# Design review: a minibinder for a Bacillales rubrerythrin domain

A tyrosine stands out at one end of this helical site, where both helices of the starting minibinder met it. It belongs to the target, a rubrerythrin diiron-binding domain-containing protein from Bacillales.

Target sequence: MQYYLRQSSENTEIVDELTKAINGEYSAIHCYEQLANQSPNTEINNRILEIRNDEIRHYQTFSHLYASLTGNQPSPKQTEQCAADFRSGILASFKDEQETVDFYYEIARKTNNPVIREAFTQAAADEQNHAVWFLYFMNRH

Starting binder, 64 residues: MLSPRIEFKIYLIFVLLSKALNDDSDLSDEEKVKKVHKEAFRLGEKIDSMNDEEFIKFAKEYKQ

The two are predicted to dock like this:
């Protein structure tokens, strides 16, 4: 009971939020590799792989934060099936990225931990950049 | 179903990007995307700081 009572509701909430973020990033890493392979040209392929590199960095950052708070490595799971074709994948990615901007920014605004705030603020900015790129791809195809 | 704020932010990005891509400036497409990203993020932060009444007013005025 005593160690159970030492956990604050804030720590429980941020660990749950980190878990969702890690799973989302893990899913994006896998789905964006598939999406890049479906790309109609090298320019789009290269840009999607650069976006995927941002997701790898986010995954690593959030996994480090998770381990620092819990003492354990995360067990990431792919939570979404990747879209079957390029156009449906671009549309799904655009929506997911814009929703993720809001999710990460809300985490950043709520936290009292400056390390977590900086990580999610930077990640939210990156996800906003990604959403604009995916909308750009929809306009060119 | 997306929230009204997320739906408006999607509309916002579409408007900003369409305007930037139709602009006859010397900016490359990458520079145009970077400009849209910066403005979309700034406006998104502004929208998120609003209460519902402020948001509804802002969205209506923006669409005019």
């Amino acid at each position: 009971m005593q160690y159970y009572l030492r956990q604050s509701s804030e720590n429980t909430e941020i660990v749950d939020e980190l878990t969702k973020a890690i799973n989302g990033e893990y899913s994006a890493i896998h789905c964006y590799e598939q999406l890049a392979n479906q790309s109609p040209n090298t320019e789009i392929n290269n840009r999607i792989l650069e976006i995927r590199n941002d997701e790898i960095r986010h995954y690593q950052t959030f996994s480090h934060l998770y381990a620092s708070l819990t003492g354990n490595q995360p067990s990431p799971k792919q939570t979404e099936q990747c879209a079957a074709d390029f156009r449906s994948g671009i549309l799904a990615s655009f929506k997911d990225e814009q929703e993720t901007v809001d999710f990460y920014y809300e985490i950043a605004r709520k936290t009292n931990n400056p390390v977590i705030r900086e990580a999610f603020t930077q990640a939210a900015a990156d996800e906003q950049n990604h959403a604009v790129w995916f909308l750009y791809f929809m306009n060119r195809h | 179903m997306l929230s009204p704020r997320i739906e408006f932010k999607i509309y916002l990005i579409f408007v900003l990007l369409s305007k930037a891509l139709n602009d006859d400036s010397d900016l490359s497409d990458e520079e145009k995307v970077k400009k849209v990203h910066k403005e979309a993020f700034r406006l998104g932060e502004k929208i998120d700081s609003m209460n519902d009444e402020e948001f509804i007013k802002f969205a209506k005025e923006y669409k005019q």

That tyrosine, Y136, lay in a hydrophobic patch with target V132, W133 and L135. The binder's first helix ran toward it from target F94, Q98, E99 and D102, and the second ran back past target Q128 to Y105 and R109. All structures and binding outcomes here were predicted by computer, not measured.

## 1. L to A at position 21

The binder was changed from L to A at position 21, and predicted binding was impaired. In the starting design, this first-helix leucine rested against target Y136. The alanine variant could not be placed reliably, so the loss of that contact to a shorter side chain is only an inference.

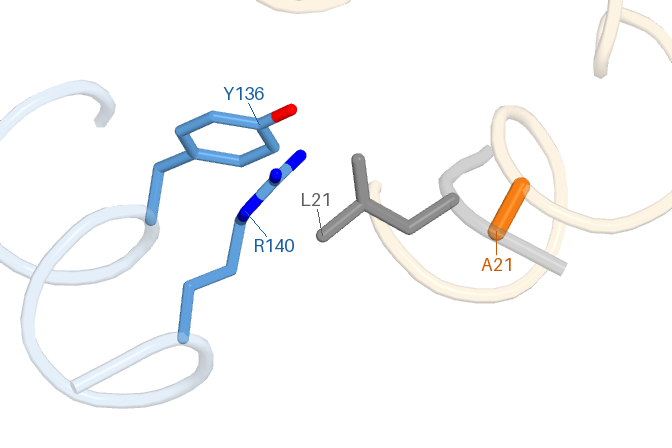
L to A at position 21, with the old side chain in gray, the new one in orange, and target Y136 and R140 in blue. Each close-up shows one of several predicted models, with close polar atoms joined by dashes; the text goes by what most predictions agree on, which may be fewer bonds.

## 2. I to A at position 13

The variant with I to A at position 13 behaved in the model as a severely compromised binder. From the first helix, I13 had reached target V132 and L135. No dependable pose emerged with alanine, whose lone methyl group probably left a gap against these hydrophobic residues.

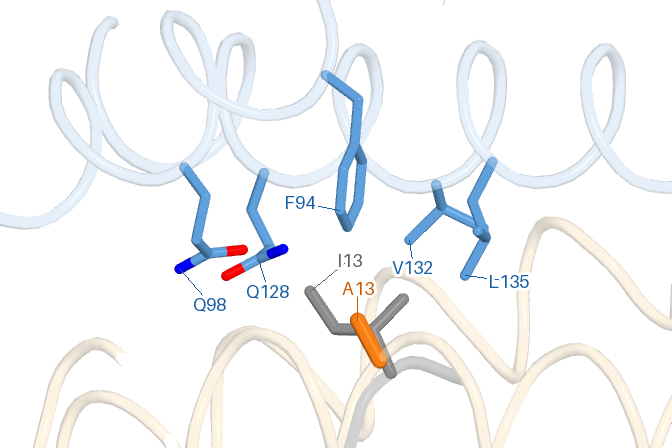
I to A at position 13, overlaid on the earlier design's pose, with target F94, V132 and L135.

## 3. A to L at position 40

Per the model, binding moved sharply downward after A to L at position 40. A40, on the second helix, had sat against target Q128. The leucine variant's placement was uncertain, but a bulky side chain may have kept the helix from approaching as closely.

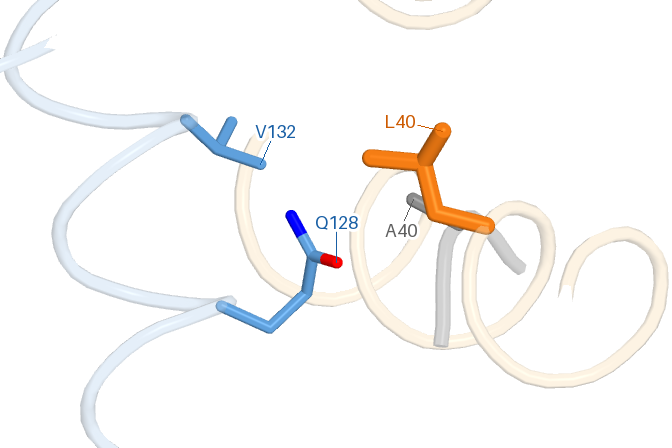
A to L at position 40, beside target Q128 and V132.

## 4. E to K at position 45

Swapping E to K at position 45 greatly enhanced predicted binding. Both side chains lay against target Y105 from the second helix, so the contacts alone did not explain the gain. Charge is a plausible cause: binder D48 was already close to target D102, and lysine may have eased repulsion in this acidic neighborhood. This became the best design so far, and K45 was carried forward.

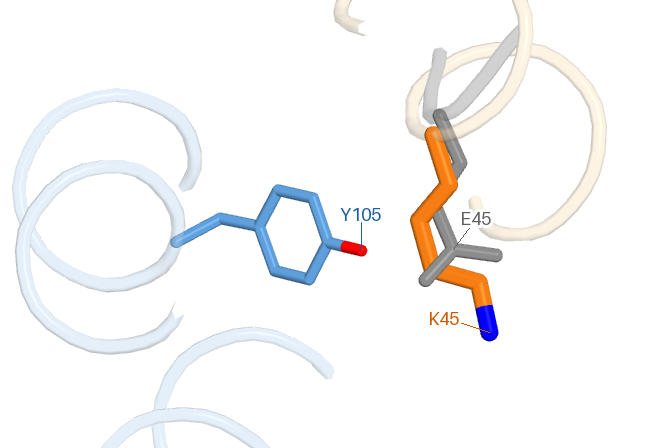
E to K at position 45, beside target Y105.

## 5. V to A at position 33

With V to A at position 33, the variant was modelled as a much poorer binder than the best design so far. V33, on the second helix, had nestled among target V132, W133 and Y136. Alanine gave no trustworthy pose and was probably too small to fill that hydrophobic recess.

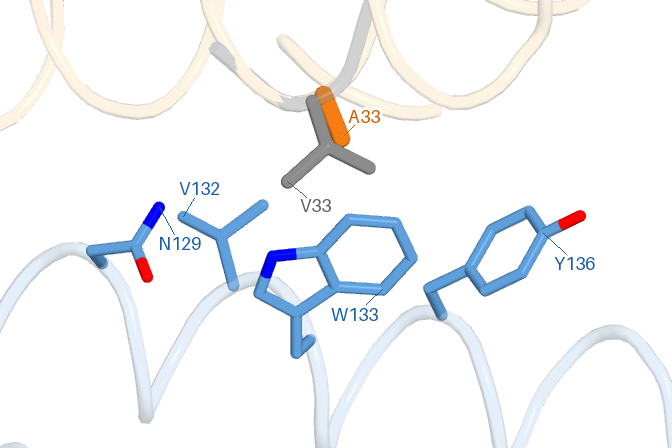
V to A at position 33, among target N129, V132, W133 and Y136.

## 6. L to I at position 17

Computed binding fell steeply after L to I at position 17. Isoleucine kept this first-helix position against target L135 and Y136, but other contacts shifted. Binder K9, A40 and F41 lost their packing against target D102, Q128 and A124, respectively. Binder F14 picked up target N139, while binder D29 met target W133 and came near the like charge of target E43. Moving the side chain's branch closer to the backbone may have unsettled the whole fit.

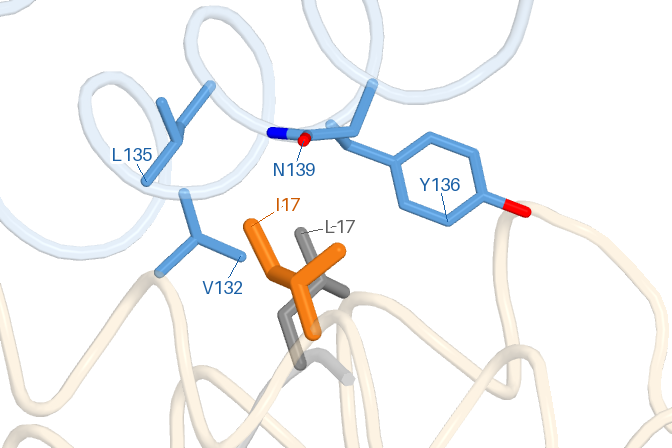
L to I at position 17, with target V132, L135, Y136 and N139.

## 7. V to L at position 36

The binder was changed from V to L at position 36, and a large predicted impairment followed. V36 had met target V132 from the second helix, whereas the leucine variant had no convincing placement. Both residues are hydrophobic, which suggests that leucine's extra reach caused crowding.

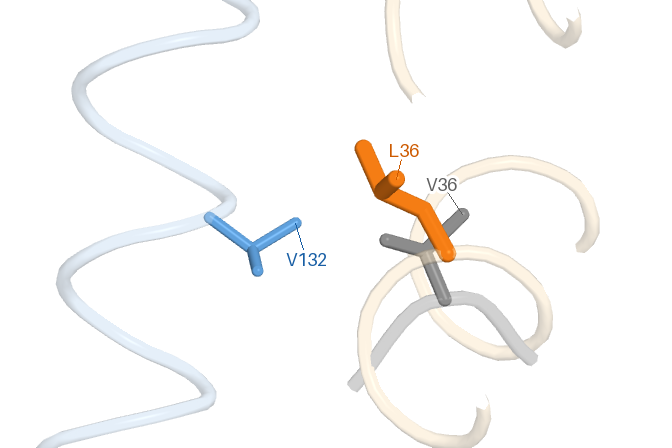
V to L at position 36, beside target V132.

## 8. D to Y at position 29

The variant carrying D to Y at position 29 was predicted to be a far weaker binder. Early in the second helix, D29 had leaned on target Y136, hydrogen-bonded to it and formed a salt bridge with target R140. The new contacts could not be established, but tyrosine lacks the charge for that bridge, and its ring may also have been too large.

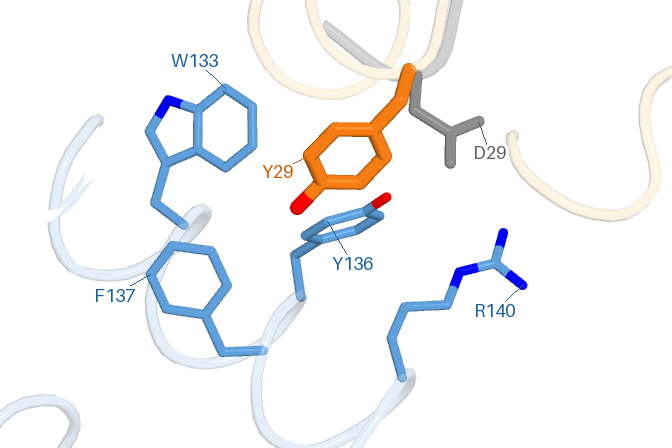
D to Y at position 29, overlaid on the earlier design's pose, with target W133, Y136 and R140.

## 9. V to K at position 33

In the model, binding dropped heavily after V to K at position 33. Valine's fit against target V132, W133 and Y136 gave way to an uncertain pose. Lysine is long and charged, and burying it in this nonpolar recess would probably have cost both space and hydration.

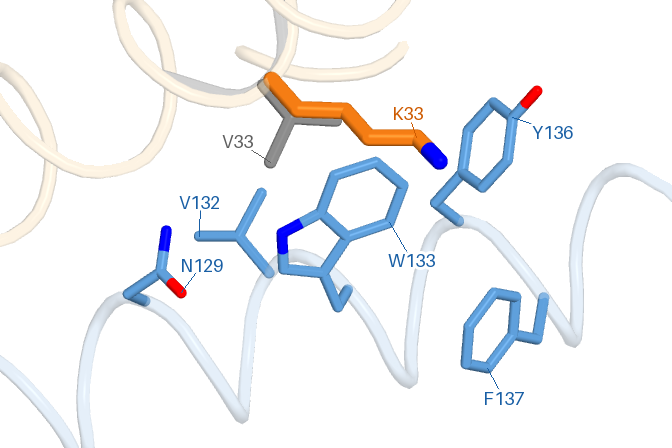
V to K at position 33, overlaid on the earlier design's pose, with target V132, W133 and Y136.

## 10. V to F at position 33

Swapping V to F at position 33 severely impaired predicted binding. Valine's neighbors included the aromatic target residues W133 and Y136, yet adding another ring produced no reliable complex. The space was probably too tight for phenylalanine, however suitable its hydrophobicity.

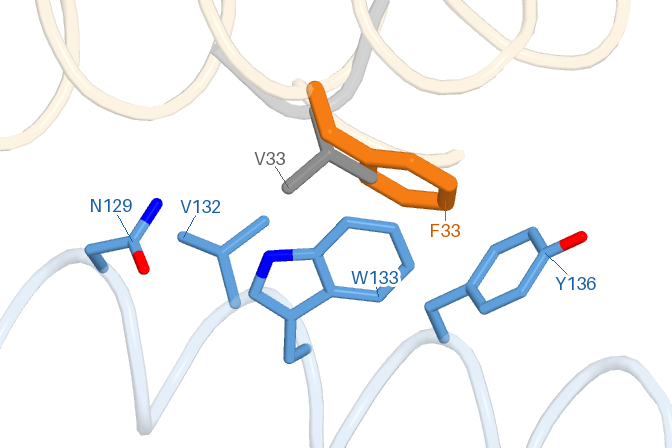
V to F at position 33, overlaid on the earlier design's pose, with target V132, W133 and Y136.

## 11. L to P at position 17

The variant with L to P at position 17 behaved computationally as a badly compromised binder. L17 had lain across target L135 and Y136, and the model could not settle on a pose without it. Proline has less reach and cannot donate a backbone hydrogen bond, so it may have both removed packing and bent the first helix.

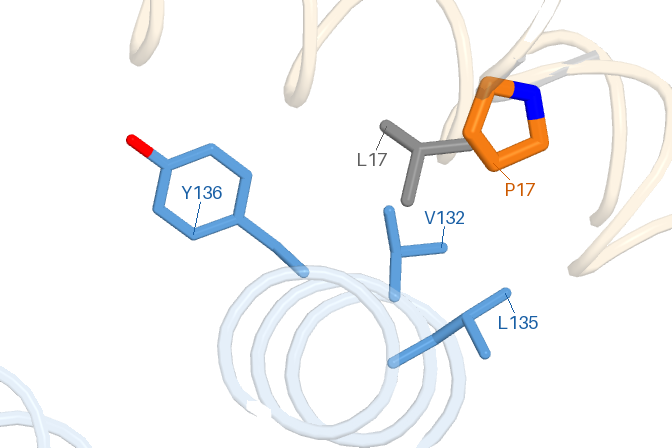
L to P at position 17, overlaid on the earlier design's pose, with target V132, L135 and Y136.

## 12. L to I at position 21

Relative to the best design so far, predicted binding moved far downward after L to I at position 21. Isoleucine still touched target Y136, and binder D29 gained a contact with target W133. These small differences did not account for so large a loss. Together with the alanine result, it suggested that leucine's particular shape mattered here.

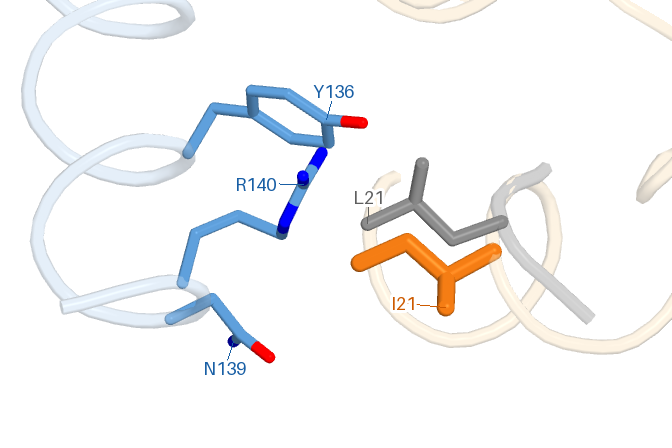
L to I at position 21, with target Y136, N139 and R140.

## 13. E to Q at position 30

The binder was changed from E to Q at position 30, and computed binding suffered. On the second helix, E30 had rested on target W133 and formed a salt bridge with target R47. Glutamine kept the packing but lost the bridge, and binder D48 also lost contact with target Y105. Since glutamine is about the size of glutamate, the missing charge was the likeliest cause.

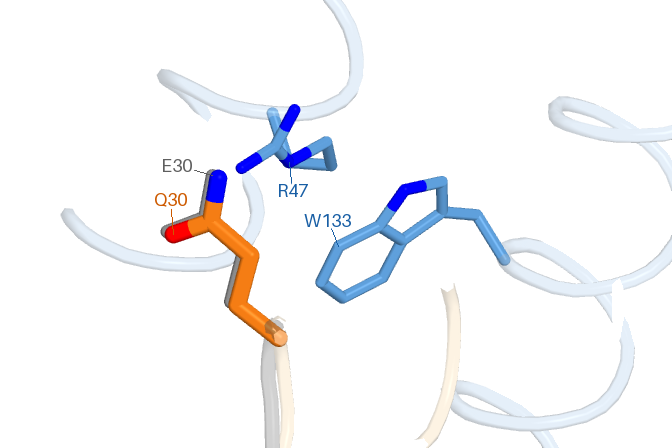
E to Q at position 30, beside target R47 and W133.

## 14. K to H at position 45

With K to H at position 45, the variant came out as a much weaker predicted binder. Histidine preserved lysine's contact with target Y105 and even added a hydrogen bond to it, so the contacts offered no explanation. Histidine is mostly uncharged at neutral pH, which fits the inference that lysine's advantage over glutamate came from its positive charge.

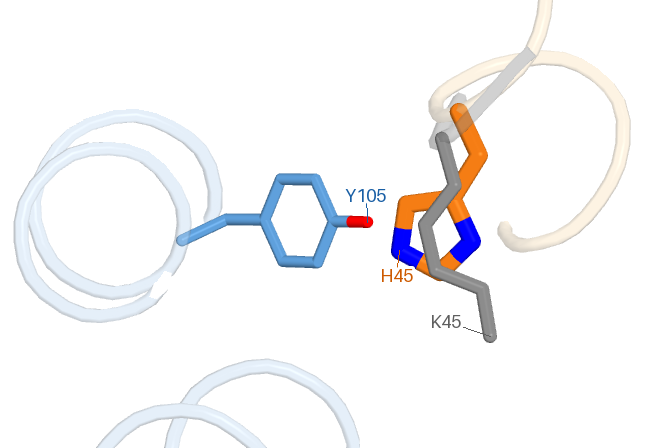
K to H at position 45, beside target Y105.

## 15. E to L at position 30

Modelled binding declined after E to L at position 30. Like glutamine, leucine stayed against target W133 but gave up the salt bridge to target R47. A more hydrophobic partner for the tryptophan apparently did not make up for the lost charge pair.

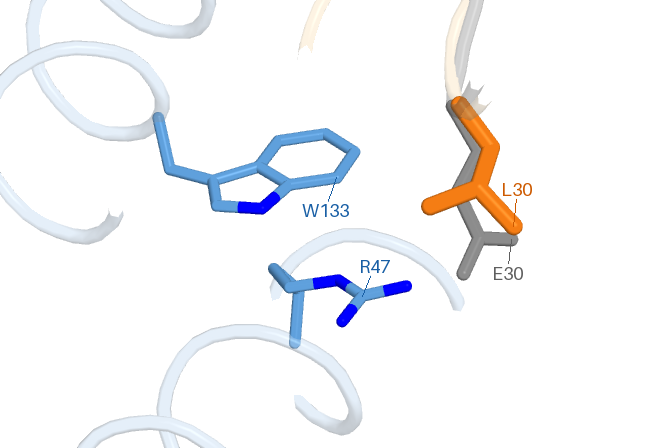
E to L at position 30, beside target R47 and W133.

## 16. I to L at position 10

Swapping I to L at position 10 enhanced predicted binding. In the best design so far, this first-helix isoleucine had touched only target F94, whereas leucine reached target K95 and Q98 as well. Binder L2 also gained target K95, and binder I13 gained target F94. Leucine's more distant branch point may have let this end of the helix sit more snugly. The variant became the best design so far, carrying L10 forward with K45.

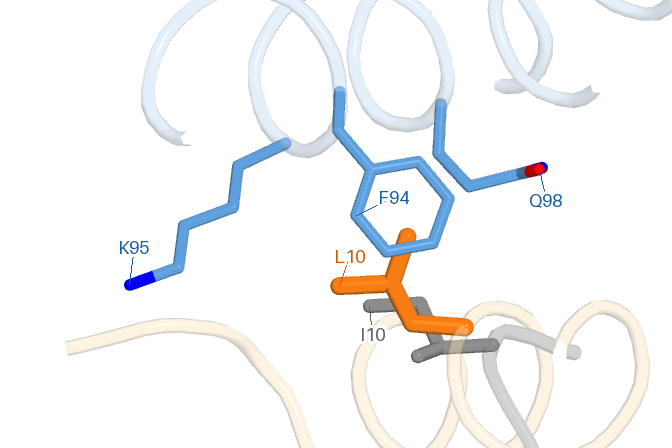
I to L at position 10, with target F94, K95 and Q98.

## 17. F to L at position 14

The variant with F to L at position 14 was modelled as a greatly compromised binder. F14, on the first helix, had only grazed target L135, and leucine made fuller contact with it. However, binder L2, K9 and L10 lost their packing against target E99, D102 and K95, respectively. The phenylalanine may have served mainly to hold the helix in position.

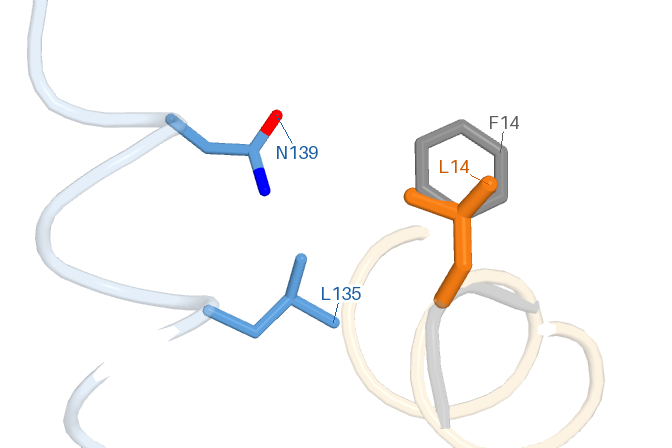
F to L at position 14, beside target L135 and N139.

## 18. V to I at position 33

Per the model, binding moved neither appreciably up nor down after V to I at position 33. Isoleucine met target V132, W133 and Y136 just as valine had. Both are nonpolar and branch next to the backbone, and the recess seemed to accept the extra carbon without benefit. V33 was retained.

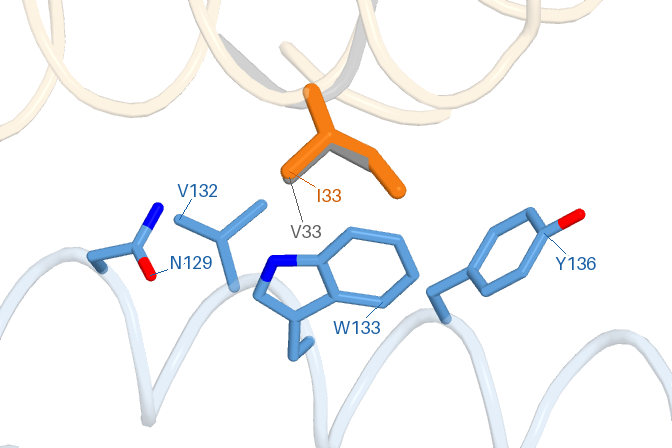
V to I at position 33, among target N129, V132, W133 and Y136.

## The resulting design

The best design overall combined E to K at position 45 with I to L at position 10. It was predicted to bind far better than the starting design, and its interface was modelled with confidence.

Final sequence: MLSPRIEFKLYLIFVLLSKALNDDSDLSDEEKVKKVHKEAFRLGKKIDSMNDEEFIKFAKEYKQ

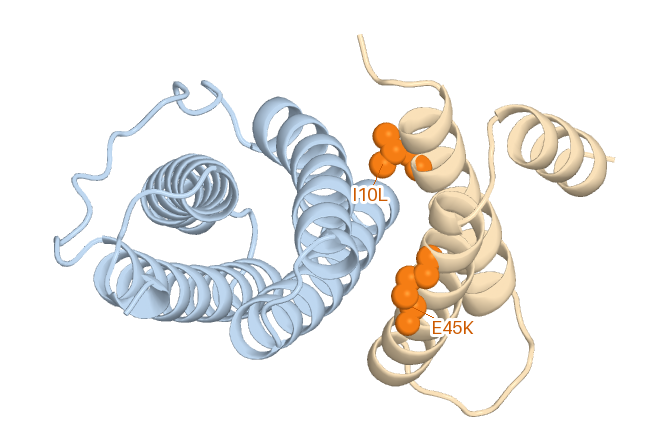
The final complex, with the target in pale blue, the binder in pale orange, and the swapped side chains L10 and K45 as orange spheres.

## What this target wants from a binder

The predictions favored closely fitted aliphatic side chains over target V132, W133, L135 and Y136. On the binder, that meant isoleucine at 13, leucine at 17 and 21, valine or isoleucine at 33, and valine at 36. They also favored leucine at 10 against target F94, K95 and Q98, a small alanine at 40 against target Q128, and phenylalanine at 14 despite its scant direct contact.

Around that core, the predictions preferred charged residues: binder D29 paired with target R140 and Y136, binder E30 with target R47, and binder K45 beside target Y105. Binder L2, I6, K9, H37, F41 and D48 also met the target but were never varied, so their preferences remain open.

The modelled losses argued against trimming binder positions 13, 21 or 33 to alanine, enlarging 36 or 40 to leucine, putting lysine or phenylalanine at 33 or proline at 17, and removing the charges at 29, 30 or 45. Even leucine and isoleucine were not interchangeable: at positions 10, 17 and 21, the predictions favored leucine.